Researcher: The target is a DUF3168 domain-containing protein: MSVQQAATALEDALRHVDGARVYRDPAGAVADPPALLVGPPRLTWEGICGGPTSATFVVYVMAAMDERAVSRLWELVPVVAAAIDEHVRDAVVTEANPGVFDAGGNNLPSYELTVEVAL

The starting minibinder is: SDEELFESASVWIKSAKELGNKKLDRVVVAGLLELLPPEEAKEMAIKVLKAENYSDEEIEEIFSQIPAFN

Predicted structure:
Amino acid sequence: MSVQQAATALEDALRHVDGARVYRDPAGAVADPPALLVGPPRLTWEGICGGPTSATFVVYVMAAMDERAVSRLWELVPVVAAAIDEHVRDAVVTEANPGVFDAGGNNLPSYELTVEVAL
Amino acid sequence: SDEELFESASVWIKSAKELGNKKLDRVVVAGLLELLPPEEAKEMAIKVLKAENYSDEEIEEIFSQIPAFN
């Protein structure tokens, strides 16, 4: 599986999540929360030959800036993790960390899911 | 768990202060009420805000915007 195929598989898996839309561009995501975005991966090589053997992605889960943001994130994060686990072979969600997603001075409360994909 | 909520709230409040985002800190504090009873939400909010060096005046300003804390 290529890096691009892994990214596309993650995006396709995220489209199964109700209540949030999948974006490729950060500006679109912050304008239409709740939103999901697959960030660029960190690539790892094992050995001296061939292409990368794994990719580590961050999947951003963003909530609207309102009083329900915390509860919506806590509802969405397990659902997002389950969608990745169900639909992407060779992917593992290893952790979810709170963060703030910022694009062009617009920022939203978020969680960042670390996803390891075997390539 | 309450410990995981405290840790998440701390990250968001720290970021709100660093970014100067006055709306985000209020959103996080109000959001605790969706997950905790009012007394526990207020106690956690005080702990998080004080840990991030909010003054008593800043804390009272935030709480004035949240009816359940008054």

Modeller: All structures and effects on binding here are computed, so they are plausible estimates rather than measurements.

Researcher: Is changing the binder's valine 11 to tyrosine likely to strengthen binding?

Modeller: No, it probably weakens it. Val11, in the binder's first helix, rests against target Pro98. Tyrosine keeps that contact and reaches target Gly99, but binder Trp12 loses its packing there, and binder Ser15 and Leu24 lose target Val100. The larger ring seems to displace its neighbours, so valine stays.

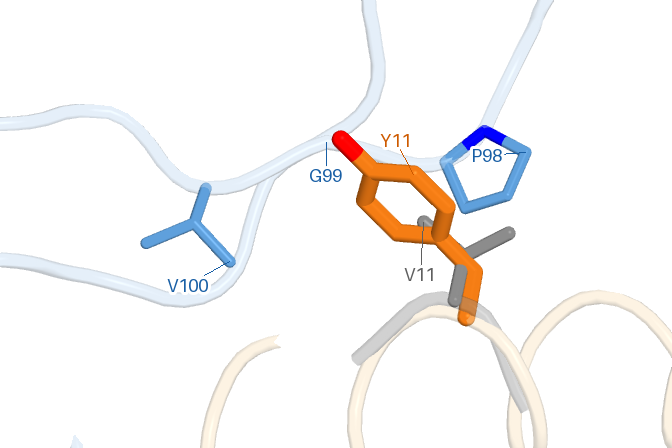
Valine 11 to tyrosine, with the old side chain gray, the new one orange, and target Pro98, Gly99 and Val100 blue. Dashes in these pictures mark polar contacts in a single prediction; the text follows the consensus of the predictions, so the two can differ.

Researcher: How does a candidate with tryptophan 12 to glutamine and leucine 24 to arginine fare against the best design so far?

Modeller: It is predicted to fare far worse. From the first helix, Trp12 lies against target Val70, Leu73, Pro98, Gly99 and Tyr111 and hydrogen-bonds to the target backbone at Gly99 and Ser110. From the second, Leu24 meets target Met65, Val100 and Pro109. With both replaced, the binder cannot be placed reliably. Polar groups probably suit these greasy surfaces poorly, though this candidate cannot separate the changes.

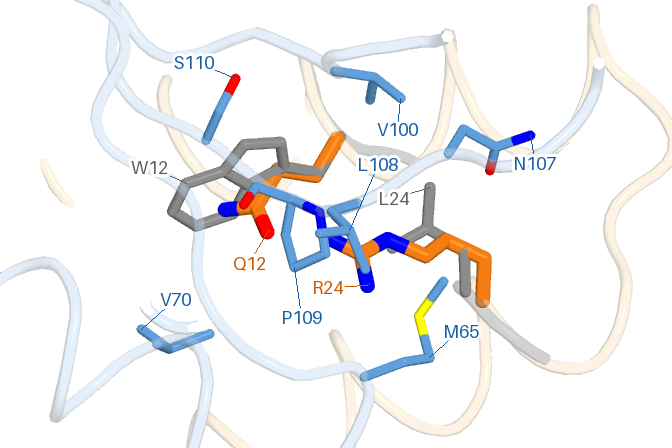
Tryptophan 12 to glutamine and leucine 24 to arginine, laid onto the earlier pose, with target Met65, Val70, Val100 and Pro109.

Researcher: Does serine 8 to threonine improve or worsen binding?

Modeller: It worsens predicted binding. Both residues touch target Pro98 from the first helix and hydrogen-bond to target Tyr111, but the surroundings shift. Binder Trp12 trades target Tyr111 and its bond to Ser110 for target Ala69 and Pro109. Binder Leu24 loses that proline, while binder Leu35 gains target Val70. The extra methyl may nudge the tryptophan out of its seat.

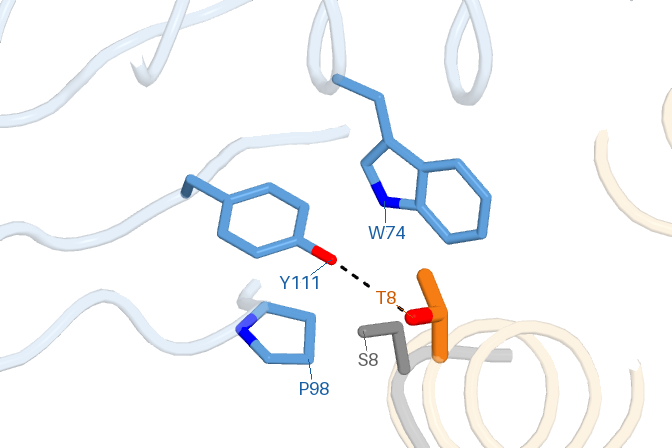
Serine 8 to threonine, with target Trp74, Pro98 and Tyr111.

Researcher: Do serine 15 to alanine, glycine 31 to tyrosine and glutamate 34 to leucine together hurt binding?

Modeller: Yes, they are expected to hurt it badly. Ser15, in the first helix, touches target Val100. In the second, Gly31 grazes target Glu67 and Val70, and Glu34 lies against target Arg68 and Ser71. The candidate has no dependable bound arrangement. Tyrosine may not fit where glycine sat, but its effect is not isolated.

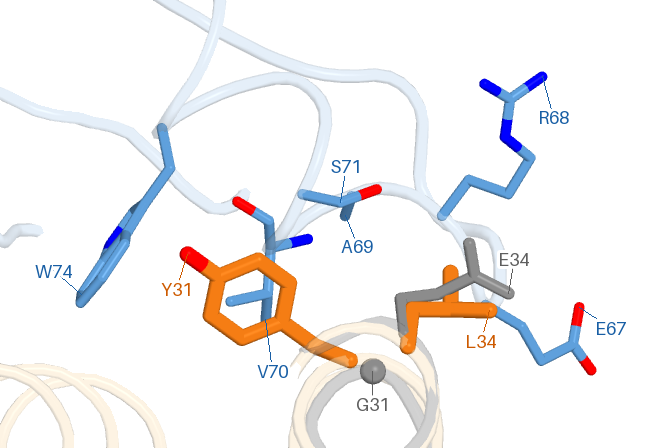
Glycine 31 to tyrosine and glutamate 34 to leucine, laid onto the earlier pose, with target Glu67, Arg68, Val70 and Ser71.

Researcher: How should tryptophan 12 to glutamine alone rank against the best design so far?

Modeller: Far below it in predicted binding, with the binder's position uncertain. Glutamine can make hydrogen bonds, but it probably cannot replace the broad ring that spans the target's helix at Val70 and Leu73 and its strands at Pro98 and Tyr111.

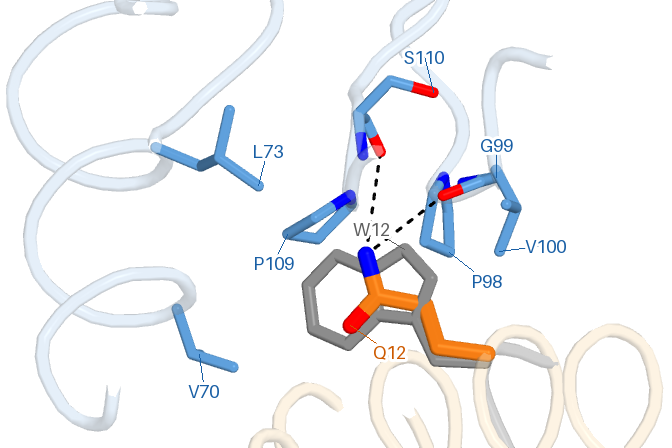
Tryptophan 12 to glutamine, with target Val70, Leu73, Pro98, Gly99 and Ser110.

Researcher: Would leucine 24 to lysine damage the interface?

Modeller: Yes, binding likely suffers greatly, and no convincing complex emerges. Lysine would bring a charge into the nonpolar patch that leucine covers, target Met65, Val100 and Pro109. Stripping water from that charge is presumably costly.

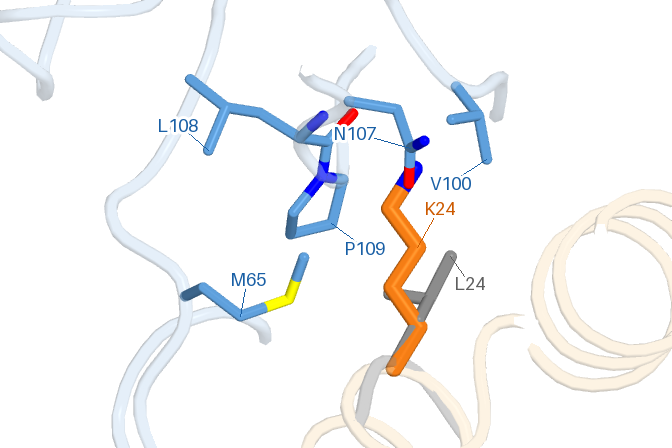
Leucine 24 to lysine, laid onto the earlier pose, with target Met65, Val100 and Pro109.

Researcher: Is serine 8 to leucine likely to strengthen binding?

Modeller: No, it probably weakens it sharply, and the docking becomes unreliable. Leucine has no hydroxyl to bond with target Tyr111 and adds bulk beside target Pro98. Since threonine keeps the bond and still loses ground, space here looks tight.

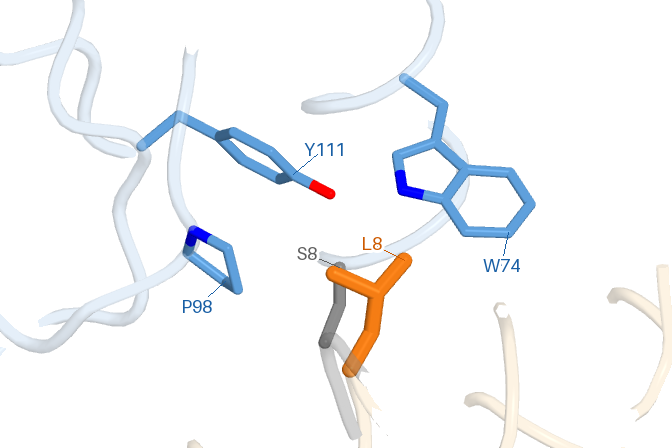
Serine 8 to leucine, with target Trp74, Pro98 and Tyr111.

Researcher: How does the candidate with serine 15 to lysine and glutamate 34 to glycine fare?

Modeller: It fares better in the prediction and becomes the best design so far. Lys15 touches target Val100, as serine did. Gly34 gives up glutamate's contact with target Arg68 and only brushes target Ser71. Lysine's long hydrocarbon stem may cover the valine better, but the contacts do not clearly explain the gain, and neither change can take sole credit.

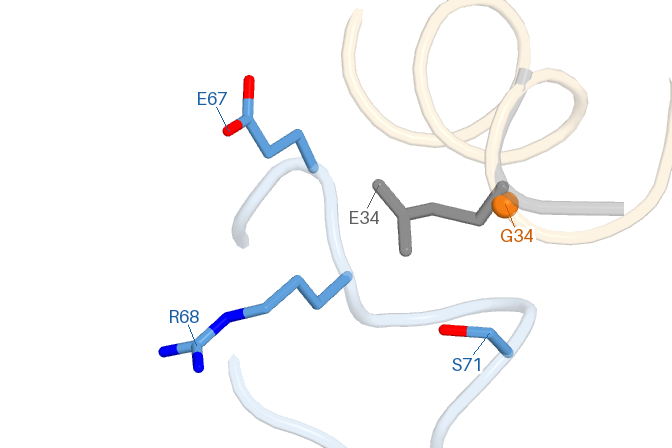
Glutamate 34 to glycine, with target Glu67, Arg68 and Ser71.

Researcher: On that design, does tryptophan 12 to histidine improve or worsen binding?

Modeller: It is predicted to worsen it greatly, leaving no trustworthy pose. Histidine is aromatic, but smaller and more polar. Like glutamine, it probably underfills the space among target Val70, Leu73, Pro98 and Tyr111.

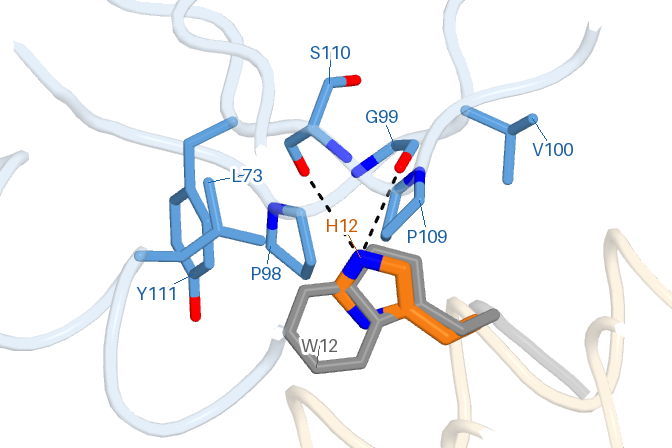
Tryptophan 12 to histidine, with target Leu73, Pro98, Gly99, Ser110 and Tyr111.

Researcher: Does serine 1 to alanine hurt binding?

Modeller: No, it is predicted to help, and it is carried forward. Either residue, at the binder's very tip, only skims target Trp74, so the contacts leave this gain unexplained.

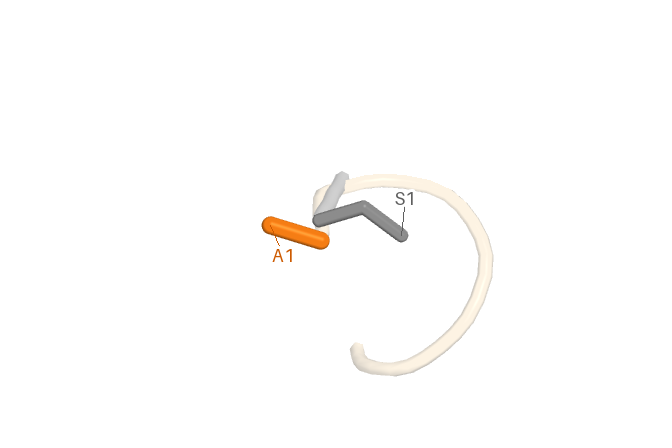
Serine 1 to alanine, with no target residue close enough to be drawn.

Researcher: Where does a candidate with lysine 23 to arginine, aspartate 25 to methionine and alanine 30 to isoleucine rank?

Modeller: Above the best design so far in modelled binding, so all three second-helix changes are kept. Arg23 retains lysine's packing against target Met65 and adds a hydrogen bond to its backbone. Ile30 settles against target Glu67, which alanine hardly reached. Position 25 makes no lasting target contact before or after. The new bond and fuller packing are plausible causes, though neither is tested alone.

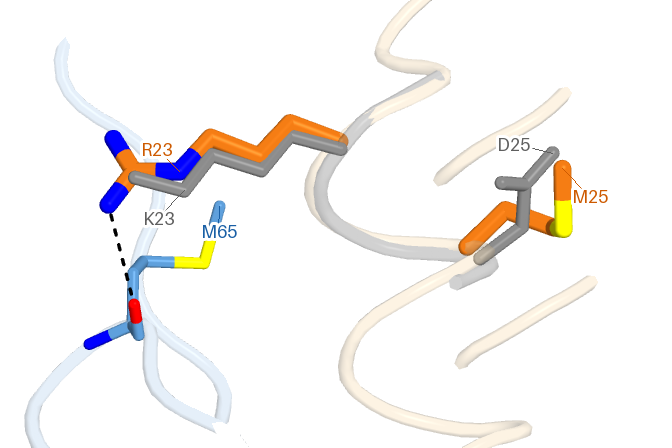
Lysine 23 to arginine and aspartate 25 to methionine, with target Met65.

Researcher: Would lysine 15 to arginine, leucine 24 to isoleucine and leucine 35 to phenylalanine damage the interface?

Modeller: Yes, binding likely suffers greatly. Arg15 still meets target Val100, which binder Leu19 now touches too. Ile24 keeps target Met65 and Val100 but exchanges Pro109 for Asn107. Phe35, in the second helix, adds target Val70 to leucine's contacts with Ser71 and Trp74. Added contacts need not mean a better fit. The different branching at position 24 may matter, but any of the changes could be responsible.

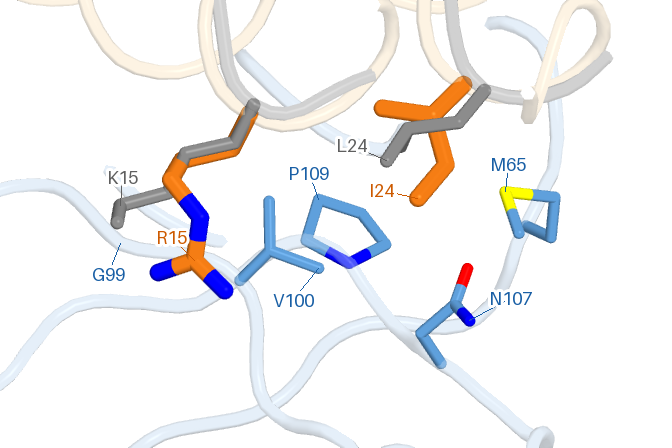
Leucine 24 to isoleucine and lysine 15 to arginine, with target Met65, Val100, Asn107 and Pro109.

Researcher: Are leucine 5 to proline, glutamate 7 to glutamine and valine 27 to asparagine likely to strengthen binding?

Modeller: No, they probably weaken it severely, and the binder finds no clear placement. In the first helix, Leu5 leans on target Trp74 and Glu7 scarcely reaches target Pro98. In the second, Val27 covers target Met65 and Asp66. Proline could disturb the helix, and asparagine makes a nonpolar contact polar, but their shares are unknown.

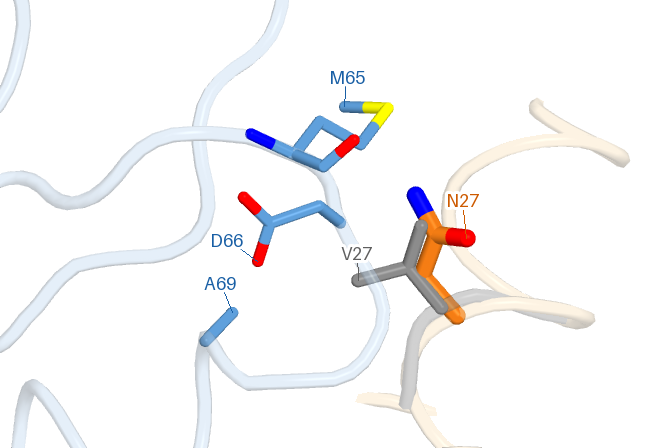
Valine 27 to asparagine, with target Met65, Asp66 and Ala69.

Researcher: How does glutamate 4 to tryptophan with leucine 24 to tyrosine fare?

Modeller: Far worse, by prediction, with the bound geometry in doubt. Glu4, in the first helix, lies against target Trp74, and both replacements add bulk. Tyrosine may be too large for leucine's place among target Met65, Val100 and Pro109, though the new tryptophan could also contribute.

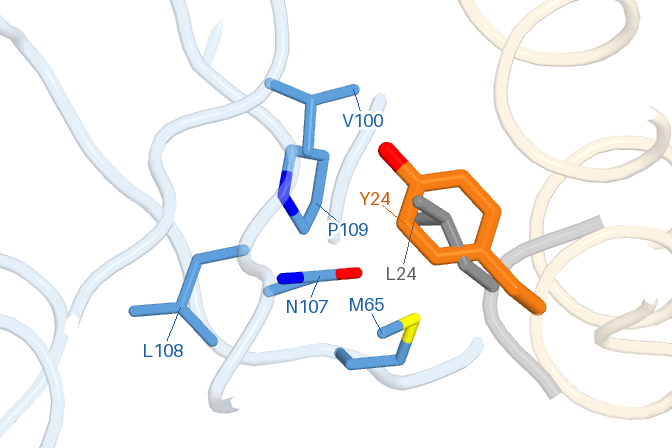
Leucine 24 to tyrosine, with target Met65, Val100 and Pro109.

Researcher: Does asparagine 21 to leucine improve or worsen binding?

Modeller: It worsens computed binding by a wide margin. Asn21, in the loop between the binder's first two helices, hydrogen-bonds to target Asn107. Leucine is similar in size and still touches that residue but cannot make the bond, which suggests that the polar pairing is what matters.

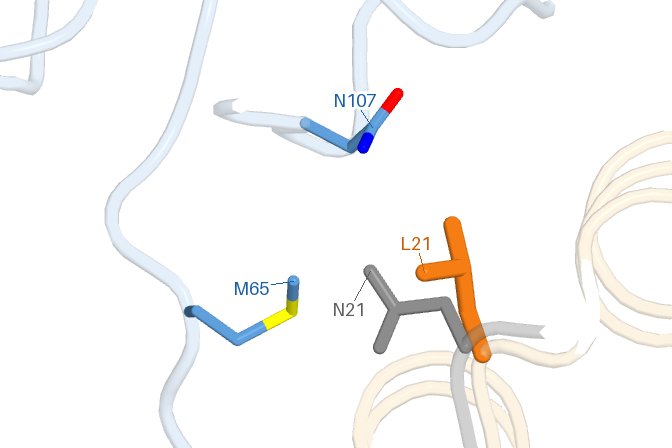
Asparagine 21 to leucine, with target Met65 and Asn107.

Researcher: Do leucine 5 to glycine, asparagine 21 to aspartate and leucine 24 to asparagine hurt binding?

Modeller: Yes, the expected loss is large, and no credible pose remains. Glycine removes the side chain that met target Trp74, aspartate puts a charge beside target Asn107, and asparagine brings an amide to target Met65, Val100 and Pro109. Each could plausibly do harm, but they cannot be told apart here.

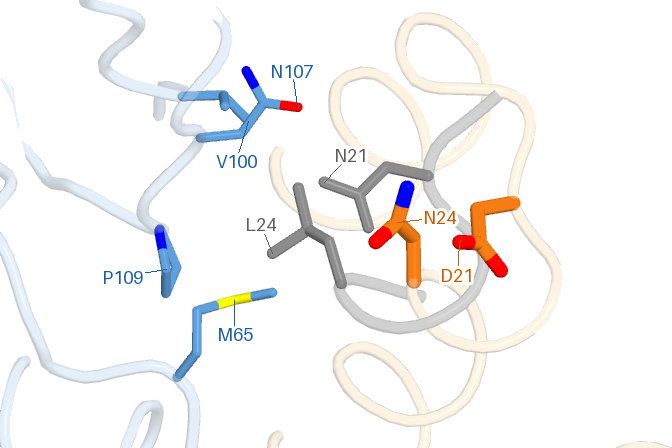
Leucine 24 to asparagine and asparagine 21 to aspartate, laid onto the earlier pose, with target Met65, Val100, Asn107 and Pro109.

Researcher: How should lysine 15 to tyrosine rank against the best design so far?

Modeller: Below it in predicted binding, so lysine stays. Both side chains rest on target Val100, and the contacts do not account for the difference.

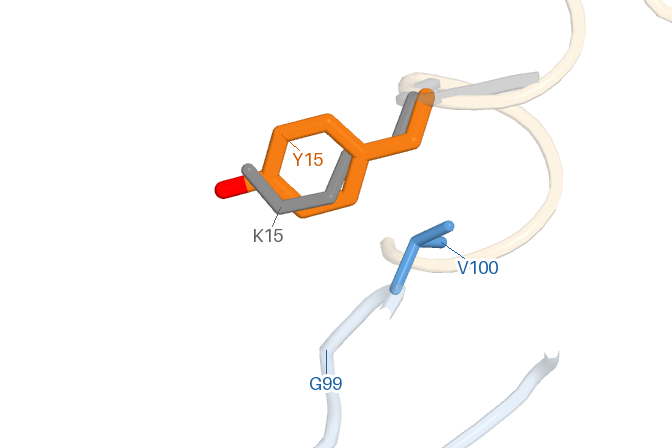
Lysine 15 to tyrosine, with target Gly99 and Val100.

Researcher: Which design is best overall?

Modeller: The one combining serine 1 to alanine, serine 15 to lysine, lysine 23 to arginine, aspartate 25 to methionine, alanine 30 to isoleucine and glutamate 34 to glycine. It is predicted to bind far better than the start, and its interface is modelled with confidence.

Its sequence is: ADEELFESASVWIKKAKELGNKRLMRVVVIGLLGLLPPEEAKEMAIKVLKAENYSDEEIEEIFSQIPAFN

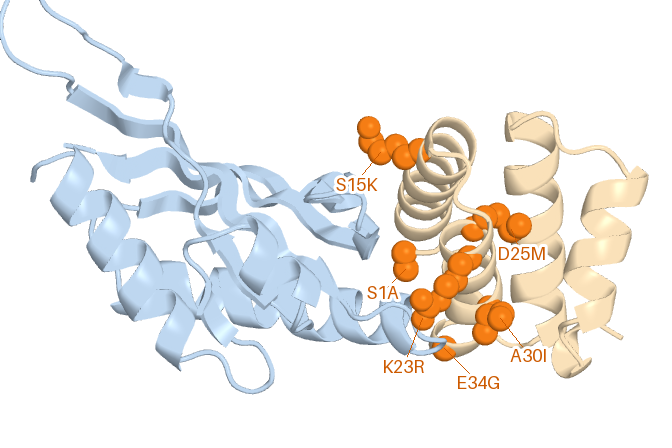
The whole final complex, with the target pale blue, the binder pale orange and the side chains that differ from the start as orange spheres.

Researcher: What does this target want from a binder?

Modeller: The predictions favor two hydrophobic anchors on the binder: Trp12, bridging the target's helix and strands while bonding to its backbone, and Leu24, on target Met65, Val100 and Pro109. Beside them, they favor compact hydrogen-bonding residues, Ser8 for target Tyr111 and Asn21 for target Asn107, and the modest bulk of Val11 against target Pro98. Binder Leu5, Val27 and Leu35 supply further nonpolar packing, though none is changed alone.

The predicted gains lie outside that core: Ala1 by itself, Lys15 together with Gly34, and Arg23, Met25 and Ile30 as a group. The predictions argue against smaller, more polar residues at binder position 12, a positive charge at 24, extra bulk at 8, tyrosine at 11 or 15, and losing the hydrogen bond at 21.